Client: How does a binder grip a mostly helical surface where greasy side chains lie among charges, amides and exposed backbone? That is the problem posed by my target, the co-chaperone DjlA N-terminal domain-containing protein from Hyphomicrobiales.

Target sequence: MMTPTDNTPDPTPGSSLALSPQAAVMFCLLAVAQADGPVCARELALIARLVDTPETGDTSSLALARDLLGAEDGLESGLVLVCAALDRARRAQAYALAADFVMLNAQITPEEMRLLDILAENFRLNPLTRAAIDTAAQIRLAPELEHYD

Starting minibinder, 94 residues: SRKAEAVRFLLEAAVQVFRAAGVPAEQLRELEELRDEHEERVEELEGDDEGQDEAADEAVARLRRLLAELPGKFAKFVVLEQWNVNRLMDAVNN

Folding the sequences together gives this model.
Amino acid sequence: MMTPTDNTPDPTPGSSLALSPQAAVMFCLLAVAQADGPVCARELALIARLVDTPETGDTSSLALARDLLGAEDGLESGLVLVCAALDRARRAQAYALAADFVMLNAQITPEEMRLLDILAENFRLNPLTRAAIDTAAQIRLAPELEHYD
Amino acid sequence: SRKAEAVRFLLEAAVQVFRAAGVPAEQLRELEELRDEHEERVEELEGDDEGQDEAADEAVARLRRLLAELPGKFAKFVVLEQWNVNRLMDAVNN
């Protein structure tokens, strides 16, 4: 047998896919960034800044996440894979990065806020835990948040 | 009560955010007073969950007014704090 899925060749994308934690995090950030339109270069640069470790800045994780989001019902189906890939601590971490993205983006849009709600709901974050994450982000990022025009 | 505890958290968090954002001392002082008043009120109403819930609603209304009074340069913080309040209050009311 050539793979853990028995005697088949490497599966096509999406047939037996399990996300790495890095790809799952990238999916979350791209989902939020894509909430109100195509992801621009500025938003990709911000995502790259936020995932500044070699493992989380991997271009194959970005490409996989983009492909998943582009599929029919990509948000819903991708979040199932994300939840399978991330334990509780990593879910909170992924949410925190997505919140940082929203707060550091040029404009805070209702679509991005709705996506944060969707992430928190799918991750089953305790409301106080979520509020603590959001509060900590505002405190940490305060020097960069003073301009909103 | 759950609501009163959630509001205690919201008020303390808002104080910390206001300090980090550099909100003027007058508005920060008003928020700190609201936090302290809420804590005293909840303690006075020990064992009275319905009374504590009502006090929490009054504290939230006061917090929303303080946020609305902030100068426009704090608009991003206001939006984010209103969102935090809305999400946590939705959770405790449901």
């Amino acid at each position: 047998m050539m793979t853990p899925t028995d005697n088949t060749p490497d599966p096509t994308p999406g047939s037996s896919l399990a996300l790495s934690p890095q790809a799952a995090v990238m999916f979350c950030l791209l989902a939020v960034a894509q909430a109100d339109g195509p992801v621009c270069a500025r938003e990709l640069a911000l995502i790259a800044r936020l995932v500044d470790t070699p493992e989380t800045g991997d271009t194959s994780s970005l490409a996989l996440a983009r492909d998943l989001l582009g599929a029919e019902d990509g948000l819903e189906s991708g979040l199932v894979l994300v939840c399978a890939a991330l334990d509780r601590a990593r879910r909170a971490q992924a949410y925190a990065l997505a919140a940082d993205f929203v707060m550091l983006n040029a404009q805070i849009t209702p679509e991005e806020m709705r996506l944060l709600d969707i992430l928190a709901e799918n991750f089953r974050l305790n409301p106080l835990t979520r509020a603590a994450i959001d509060t900590a982000a505002q405190i940490r990022l305060a020097p960069e948040l003073e301009h909103y025009d | 009560s759950r609501k009163a505890e959630a509001v205690r958290f919201l008020l303390e968090a808002a104080v910390q955010v206001f300090r980090a954002a550099g909100v003027p001392a007058e508005q920060l002082r008003e928020l700190e007073e609201l936090r302290d008043e809420h804590e005293e009120r909840v303690e006075e109403l020990e064992g009275d969950d319905e009374g504590q819930d009502e006090a929490a609603d009054e504290a939230v209304a006061r917090l929303r007014r303080l946020l609305a009074e902030l100068p426009g340069k704090f608009a991003k913080f206001v939006v984010l704090e209103q969102w935090n309040v809305n999400r946590l209050m939705d959770a405790v009311n449901n």

Consultant: It has to cover the nonpolar patches while leaving polar groups with partners. This binder approaches with helices 1 and 4. Every structure and effect on binding here comes from computation, not experiment.

Client: The first round makes the binder substitutions L80Y+L88N, in helix 4. Leu80 touches the target's Met103, Ile108 and Gln138, and Leu88 its Pro127 and Leu128.

Consultant: This is expected to be a far weaker binder than the start, with no reliable placement on the target. Tyrosine may crowd one patch, or asparagine may be too polar for the other.

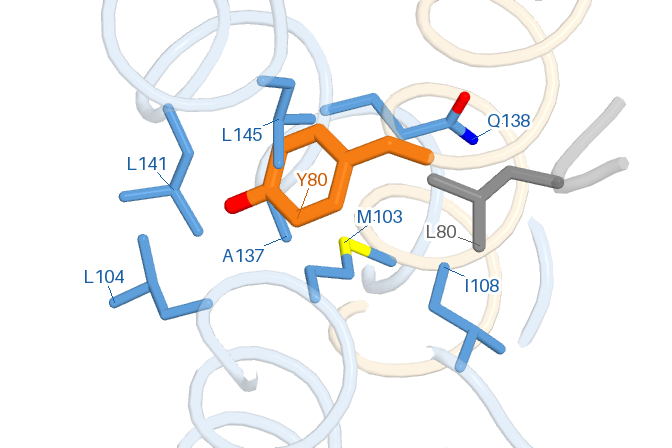
L80Y, overlaid on the earlier pose, with the old side chain gray, the new one orange, and target residues including Met103, Ile108 and Gln138 blue. Dashes in these pictures mark polar contacts in a single prediction; only those that persist from model to model count as bonds in the text.

Client: What about F9H+W83M? Phe9, in helix 1, rests on target Leu128, Ala131 and Ala132; Trp83, in helix 4, meets target Met113.

Consultant: Expect a much weaker binder again, with no dependable bound structure. Both substitutions give up large nonpolar rings, which probably matters, though their effects cannot be separated.

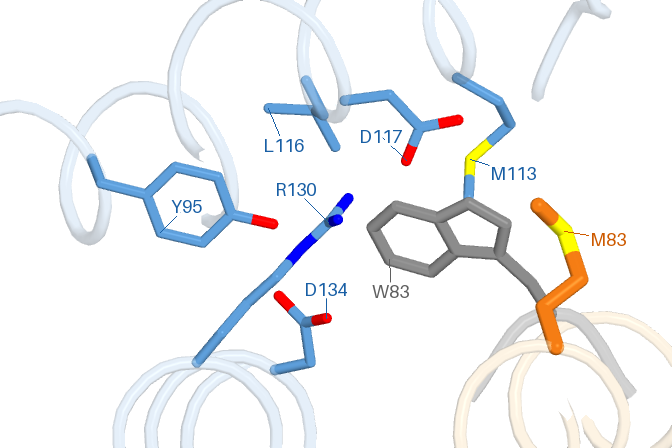
W83M beside target Met113, Asp117 and Arg130.

Client: And V17Y alone? Val17, in helix 1, lies against target Gln138.

Consultant: That is expected to make a far weaker binder. Its position on the target becomes uncertain, perhaps because tyrosine is too bulky here.

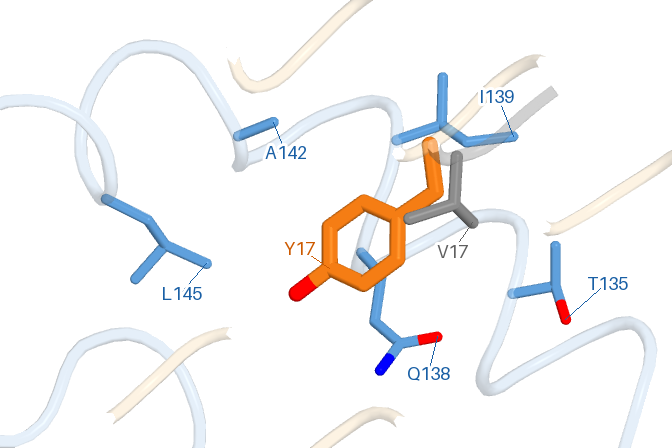
V17Y near target Thr135, Gln138 and Ile139.

Client: F9Y+L80T changes the ring on target Leu128 and the leucine on target Met103 and Ile108. What follows?

Consultant: The prediction is a far weaker binder, without a trustworthy pose. Each substitution brings a hydroxyl to a largely nonpolar patch, and either could be costly.

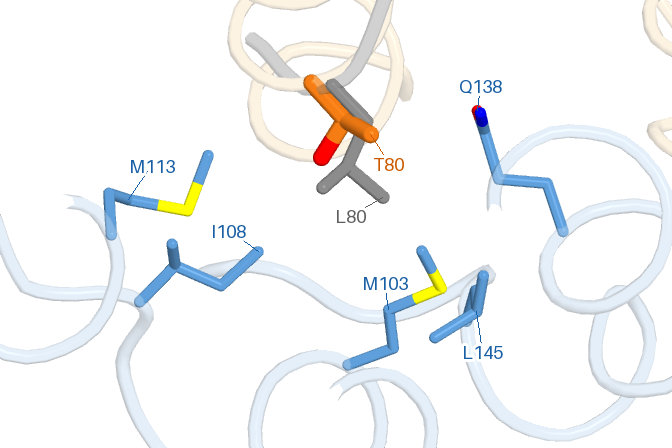
L80T, overlaid on the earlier pose, near target Met103, Ile108 and Met113.

Client: How about A75I+L80V? Ala75, in helix 4, has no lasting target contact, while Leu80 reaches target Met103, Ile108 and Gln138.

Consultant: A much weaker binder is expected, so the start remains the current lead. No convincing complex emerges. Valine may be too short, and both new residues are beta-branched, which helices tend to disfavor.

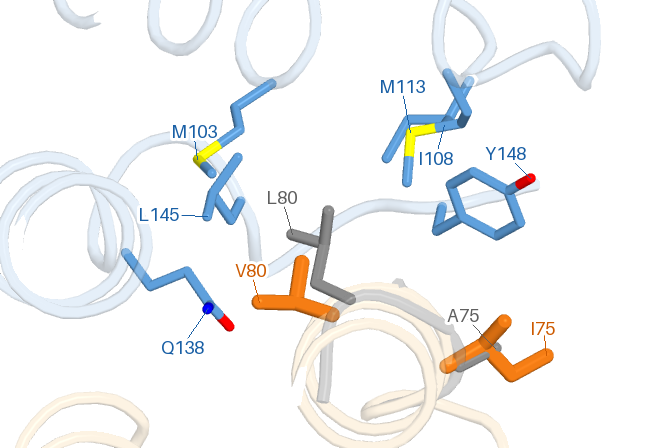
A75I+L80V, overlaid on the earlier pose, with target Met103, Ile108 and Tyr148.

Client: What does L80M do at that same patch?

Consultant: It is expected to give a stronger binder, and becomes the current lead. Met80 keeps leucine's partners and adds target Met113 and Asp134, suggesting that a longer, flexible chain fits the surface better. The binder's Phe77 and Glu81 also come against target Gln138, and its Val79 against target Ile108, while its Lys76 leaves target Leu145.

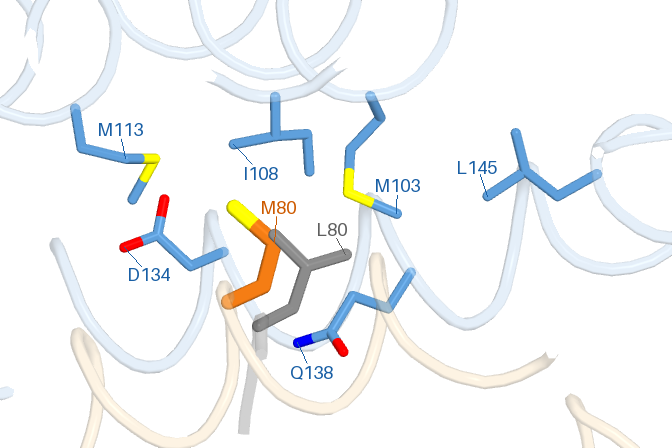
L80M among target Met103, Ile108, Met113, Asp134 and Gln138.

Client: Next is K76R. Lys76, in helix 4, hydrogen-bonds to the target backbone at Met103 and Asn105 and touches Ile108.

Consultant: Predicted binding is about the same, so lysine stays. Arginine keeps those contacts, adds a bond to target Ala106's backbone and reaches target Leu145. Apparently either cation serves these carbonyls.

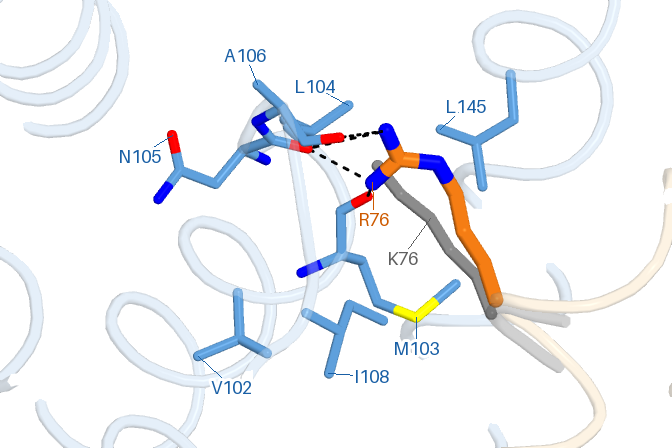
K76R beside target Met103, Asn105 and Ala106.

Client: And E81Q+N84Q, in helix 4? Glu81 touches and hydrogen-bonds to target Gln138; Asn84 touches target Ala131 and bonds to Thr135.

Consultant: The pair is expected to yield a stronger binder, and both are carried forward. Gln81 keeps its bond, while Gln84 bridges target Thr135 and Gln138 and leans on Asp134. The longer amide may help, as may removing a negative charge; neither is isolated.

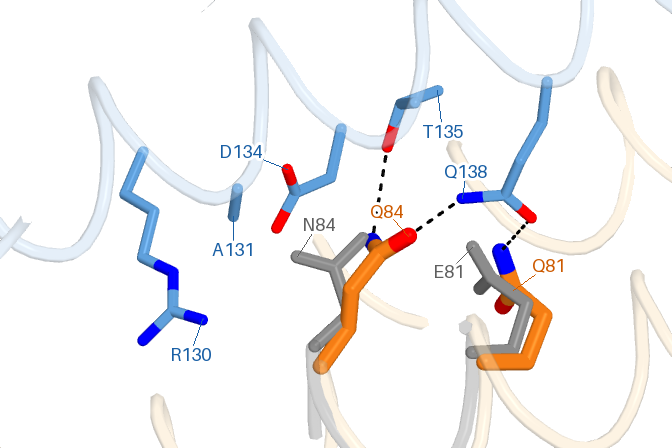
E81Q+N84Q with target Asp134, Thr135 and Gln138.

Client: What of V17F+K73Y? Val17 meets target Gln138, and Lys73, in a binder loop, lies on target His147 and Tyr148.

Consultant: This is expected to be a far weaker binder than the current lead. Phe17 still touches Gln138, but Tyr73 keeps only His147, and the binder's Met80 and Gln84 lose target Asp134. A ring at 17 may shift the binder, consistent with V17Y, though K73Y could contribute.

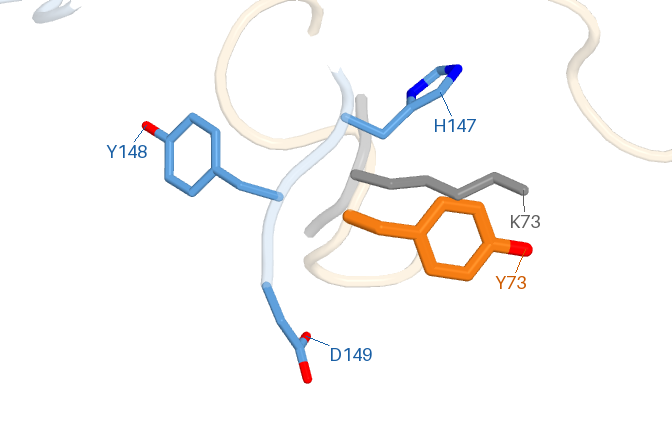
K73Y near target His147, Tyr148 and Asp149.

Client: Then A13G+Q81E? Ala13, in helix 1, sits on target Thr135, and Gln81 bonds to target Gln138.

Consultant: A weaker binder is expected. Gly13 hardly reaches Thr135, although Glu81 keeps its bond and the binder's Gln84 gains one to target Ala131's backbone. Glycine may cost packing and helix stability, or the restored charge may hurt.

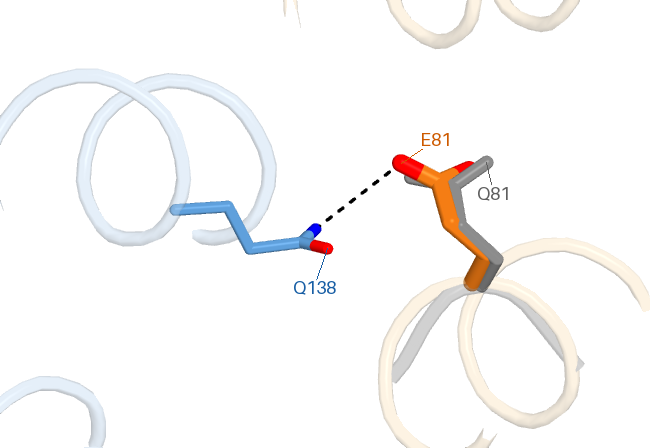
Q81E beside target Gln138.

Client: How does A55V+R87Y fare? Ala55, in helix 3, has no steady partner on the target; Arg87, in helix 4, forms a salt bridge with target Asp117.

Consultant: It is expected to be a stronger binder, and takes over as the current lead. Tyr87 lies on target Arg130 and Ala131, hydrogen-bonding to their backbone and to Asp134, and the binder's Leu88 gains Ala131. That plausibly outweighs the salt bridge, although Val55, still off the interface, could help indirectly.

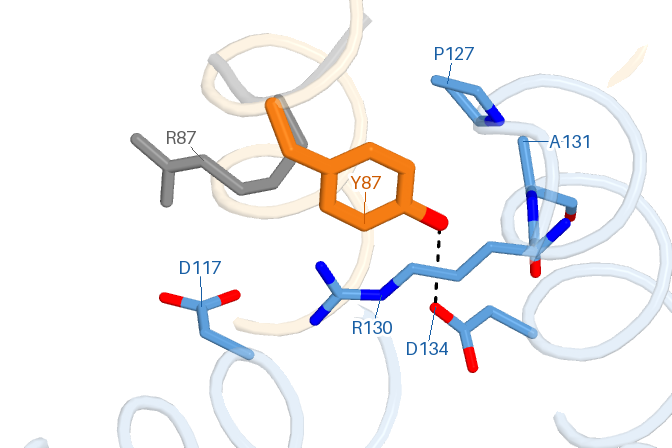
R87Y with target Asp117, Arg130, Ala131 and Asp134.

Client: What about W83Y? Trp83 now touches target Met113 and Asp117, hydrogen-bonding to the latter.

Consultant: Expect a comparable binder, so tryptophan stays. Tyrosine preserves those contacts and adds a bond to Met113's backbone, while the binder's Lys76 and Phe77 lose target Tyr148 and Gln138, respectively. Either ring seems to supply packing plus a donor.

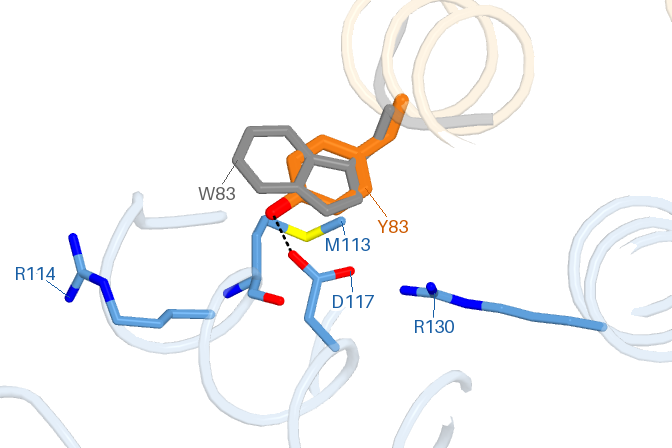
W83Y beside target Met113 and Asp117.

Client: And V17I+K76R? Val17 touches target Gln138; Lys76 bonds to the target backbone and rests on its Met103, Ile108 and Tyr148.

Consultant: Expected binding hardly changes, and neither is kept. Ile17 adds target Thr135 and Arg76 again reaches target Ala106 and Leu145, but the binder's Met80 loses Ile108 and its Gln81 loses the Gln138 bond. Gains and losses may cancel.

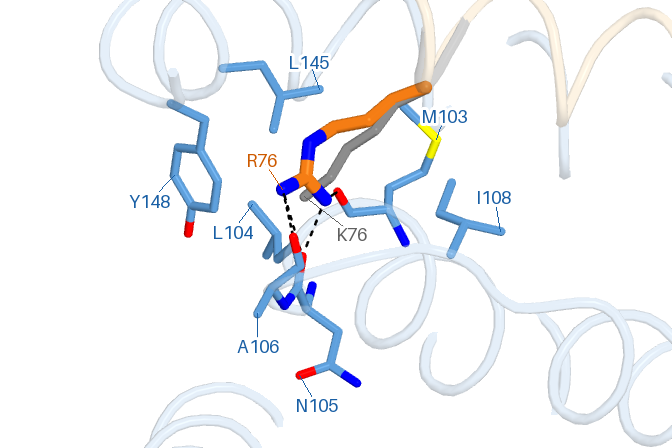
K76R with target Met103, Asn105, Ala106 and Tyr148.

Client: What happens with V79Y+Y87Q? Val79, in helix 4, touches target Ile108, and Tyr87 engages target Arg130, Ala131 and Asp134.

Consultant: The result is expected to be a weaker binder. Tyr79 adds target Met113 and the binder's Gln16 meets target Ile139, but Gln87 retains only packing against Arg130. Losing Tyr87's ring and bonds is the likely cost, though V79Y may share the blame.

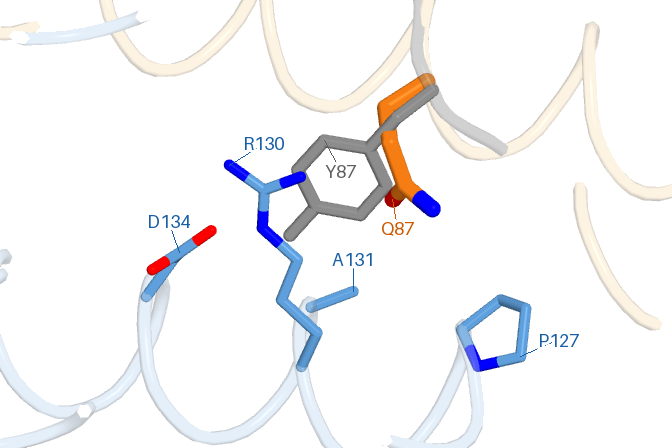
Y87Q near target Arg130, Ala131 and Asp134.

Client: And M80G? Met80 spans target Met103, Ile108, Met113, Asp134 and Gln138.

Consultant: The expectation is a weaker binder. Glycine only grazes Gln138, presumably leaving the nonpolar patch unfilled and the helix looser.

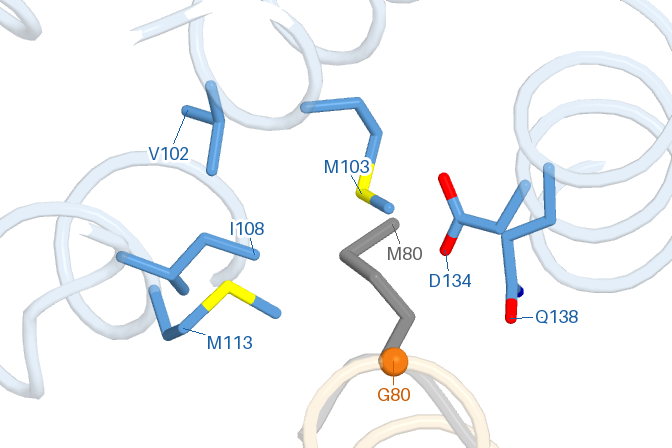
M80G among target Met103, Ile108, Met113 and Gln138.

Client: What about K76Y+F77S? Lys76 bonds to the backbone of target Met103 and Asn105, and neighboring Phe77 covers target Gln138, Ala142 and Leu145.

Consultant: A far weaker binder is expected, with no reliable docking arrangement. Removing the charged donor, the nonpolar cover, or both could explain it.

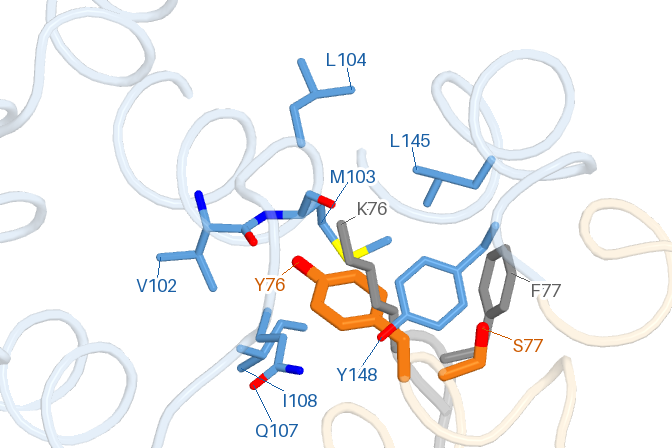
K76Y+F77S, overlaid on the earlier pose, near target Met103, Ile108 and Leu145.

Client: Which design comes out best overall?

Consultant: The one carrying A55V+L80M+E81Q+N84Q+R87Y. It is expected to be a far stronger binder than the start, and its interface is modelled with confidence.

Its sequence: SRKAEAVRFLLEAAVQVFRAAGVPAEQLRELEELRDEHEERVEELEGDDEGQDEVADEAVARLRRLLAELPGKFAKFVVMQQWQVNYLMDAVNN

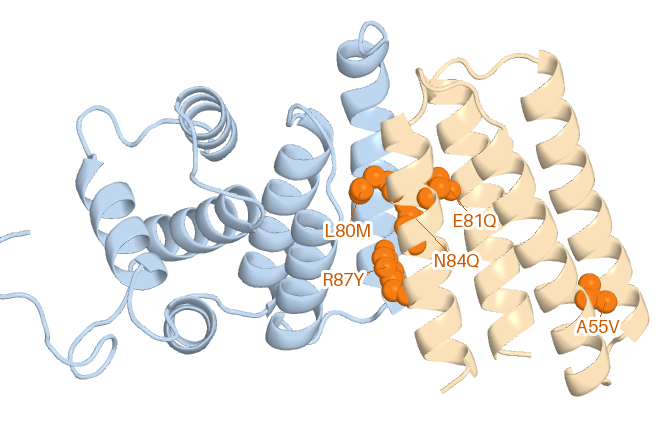
The final complex, with the target pale blue, the binder pale orange and side chains that differ from the start as orange spheres.

Client: So what does this target want from a binder?

Consultant: The predictions favor a helix 4 that combines packing with hydrogen bonds. Binder position 80 has the clearest preference: flexible methionine, reaching target Met103, Ile108 and Met113. Position 76 suits lysine or arginine against the target backbone, and 83 suits tryptophan or tyrosine beside target Asp117. Glutamines at 81 and 84 and tyrosine at 87 are favored along the target helix from Arg130 to Gln138, on evidence from paired substitutions.

Around these, the predictions favor keeping the binder's nonpolar Phe9, Ala13, Phe77 and Leu88, though none is changed alone, and valine or isoleucine at 17. They argue against rings at 17 and glycine at 80 and, less directly, against short branched or aromatic residues at 80 and polar replacements for the nonpolar contacts.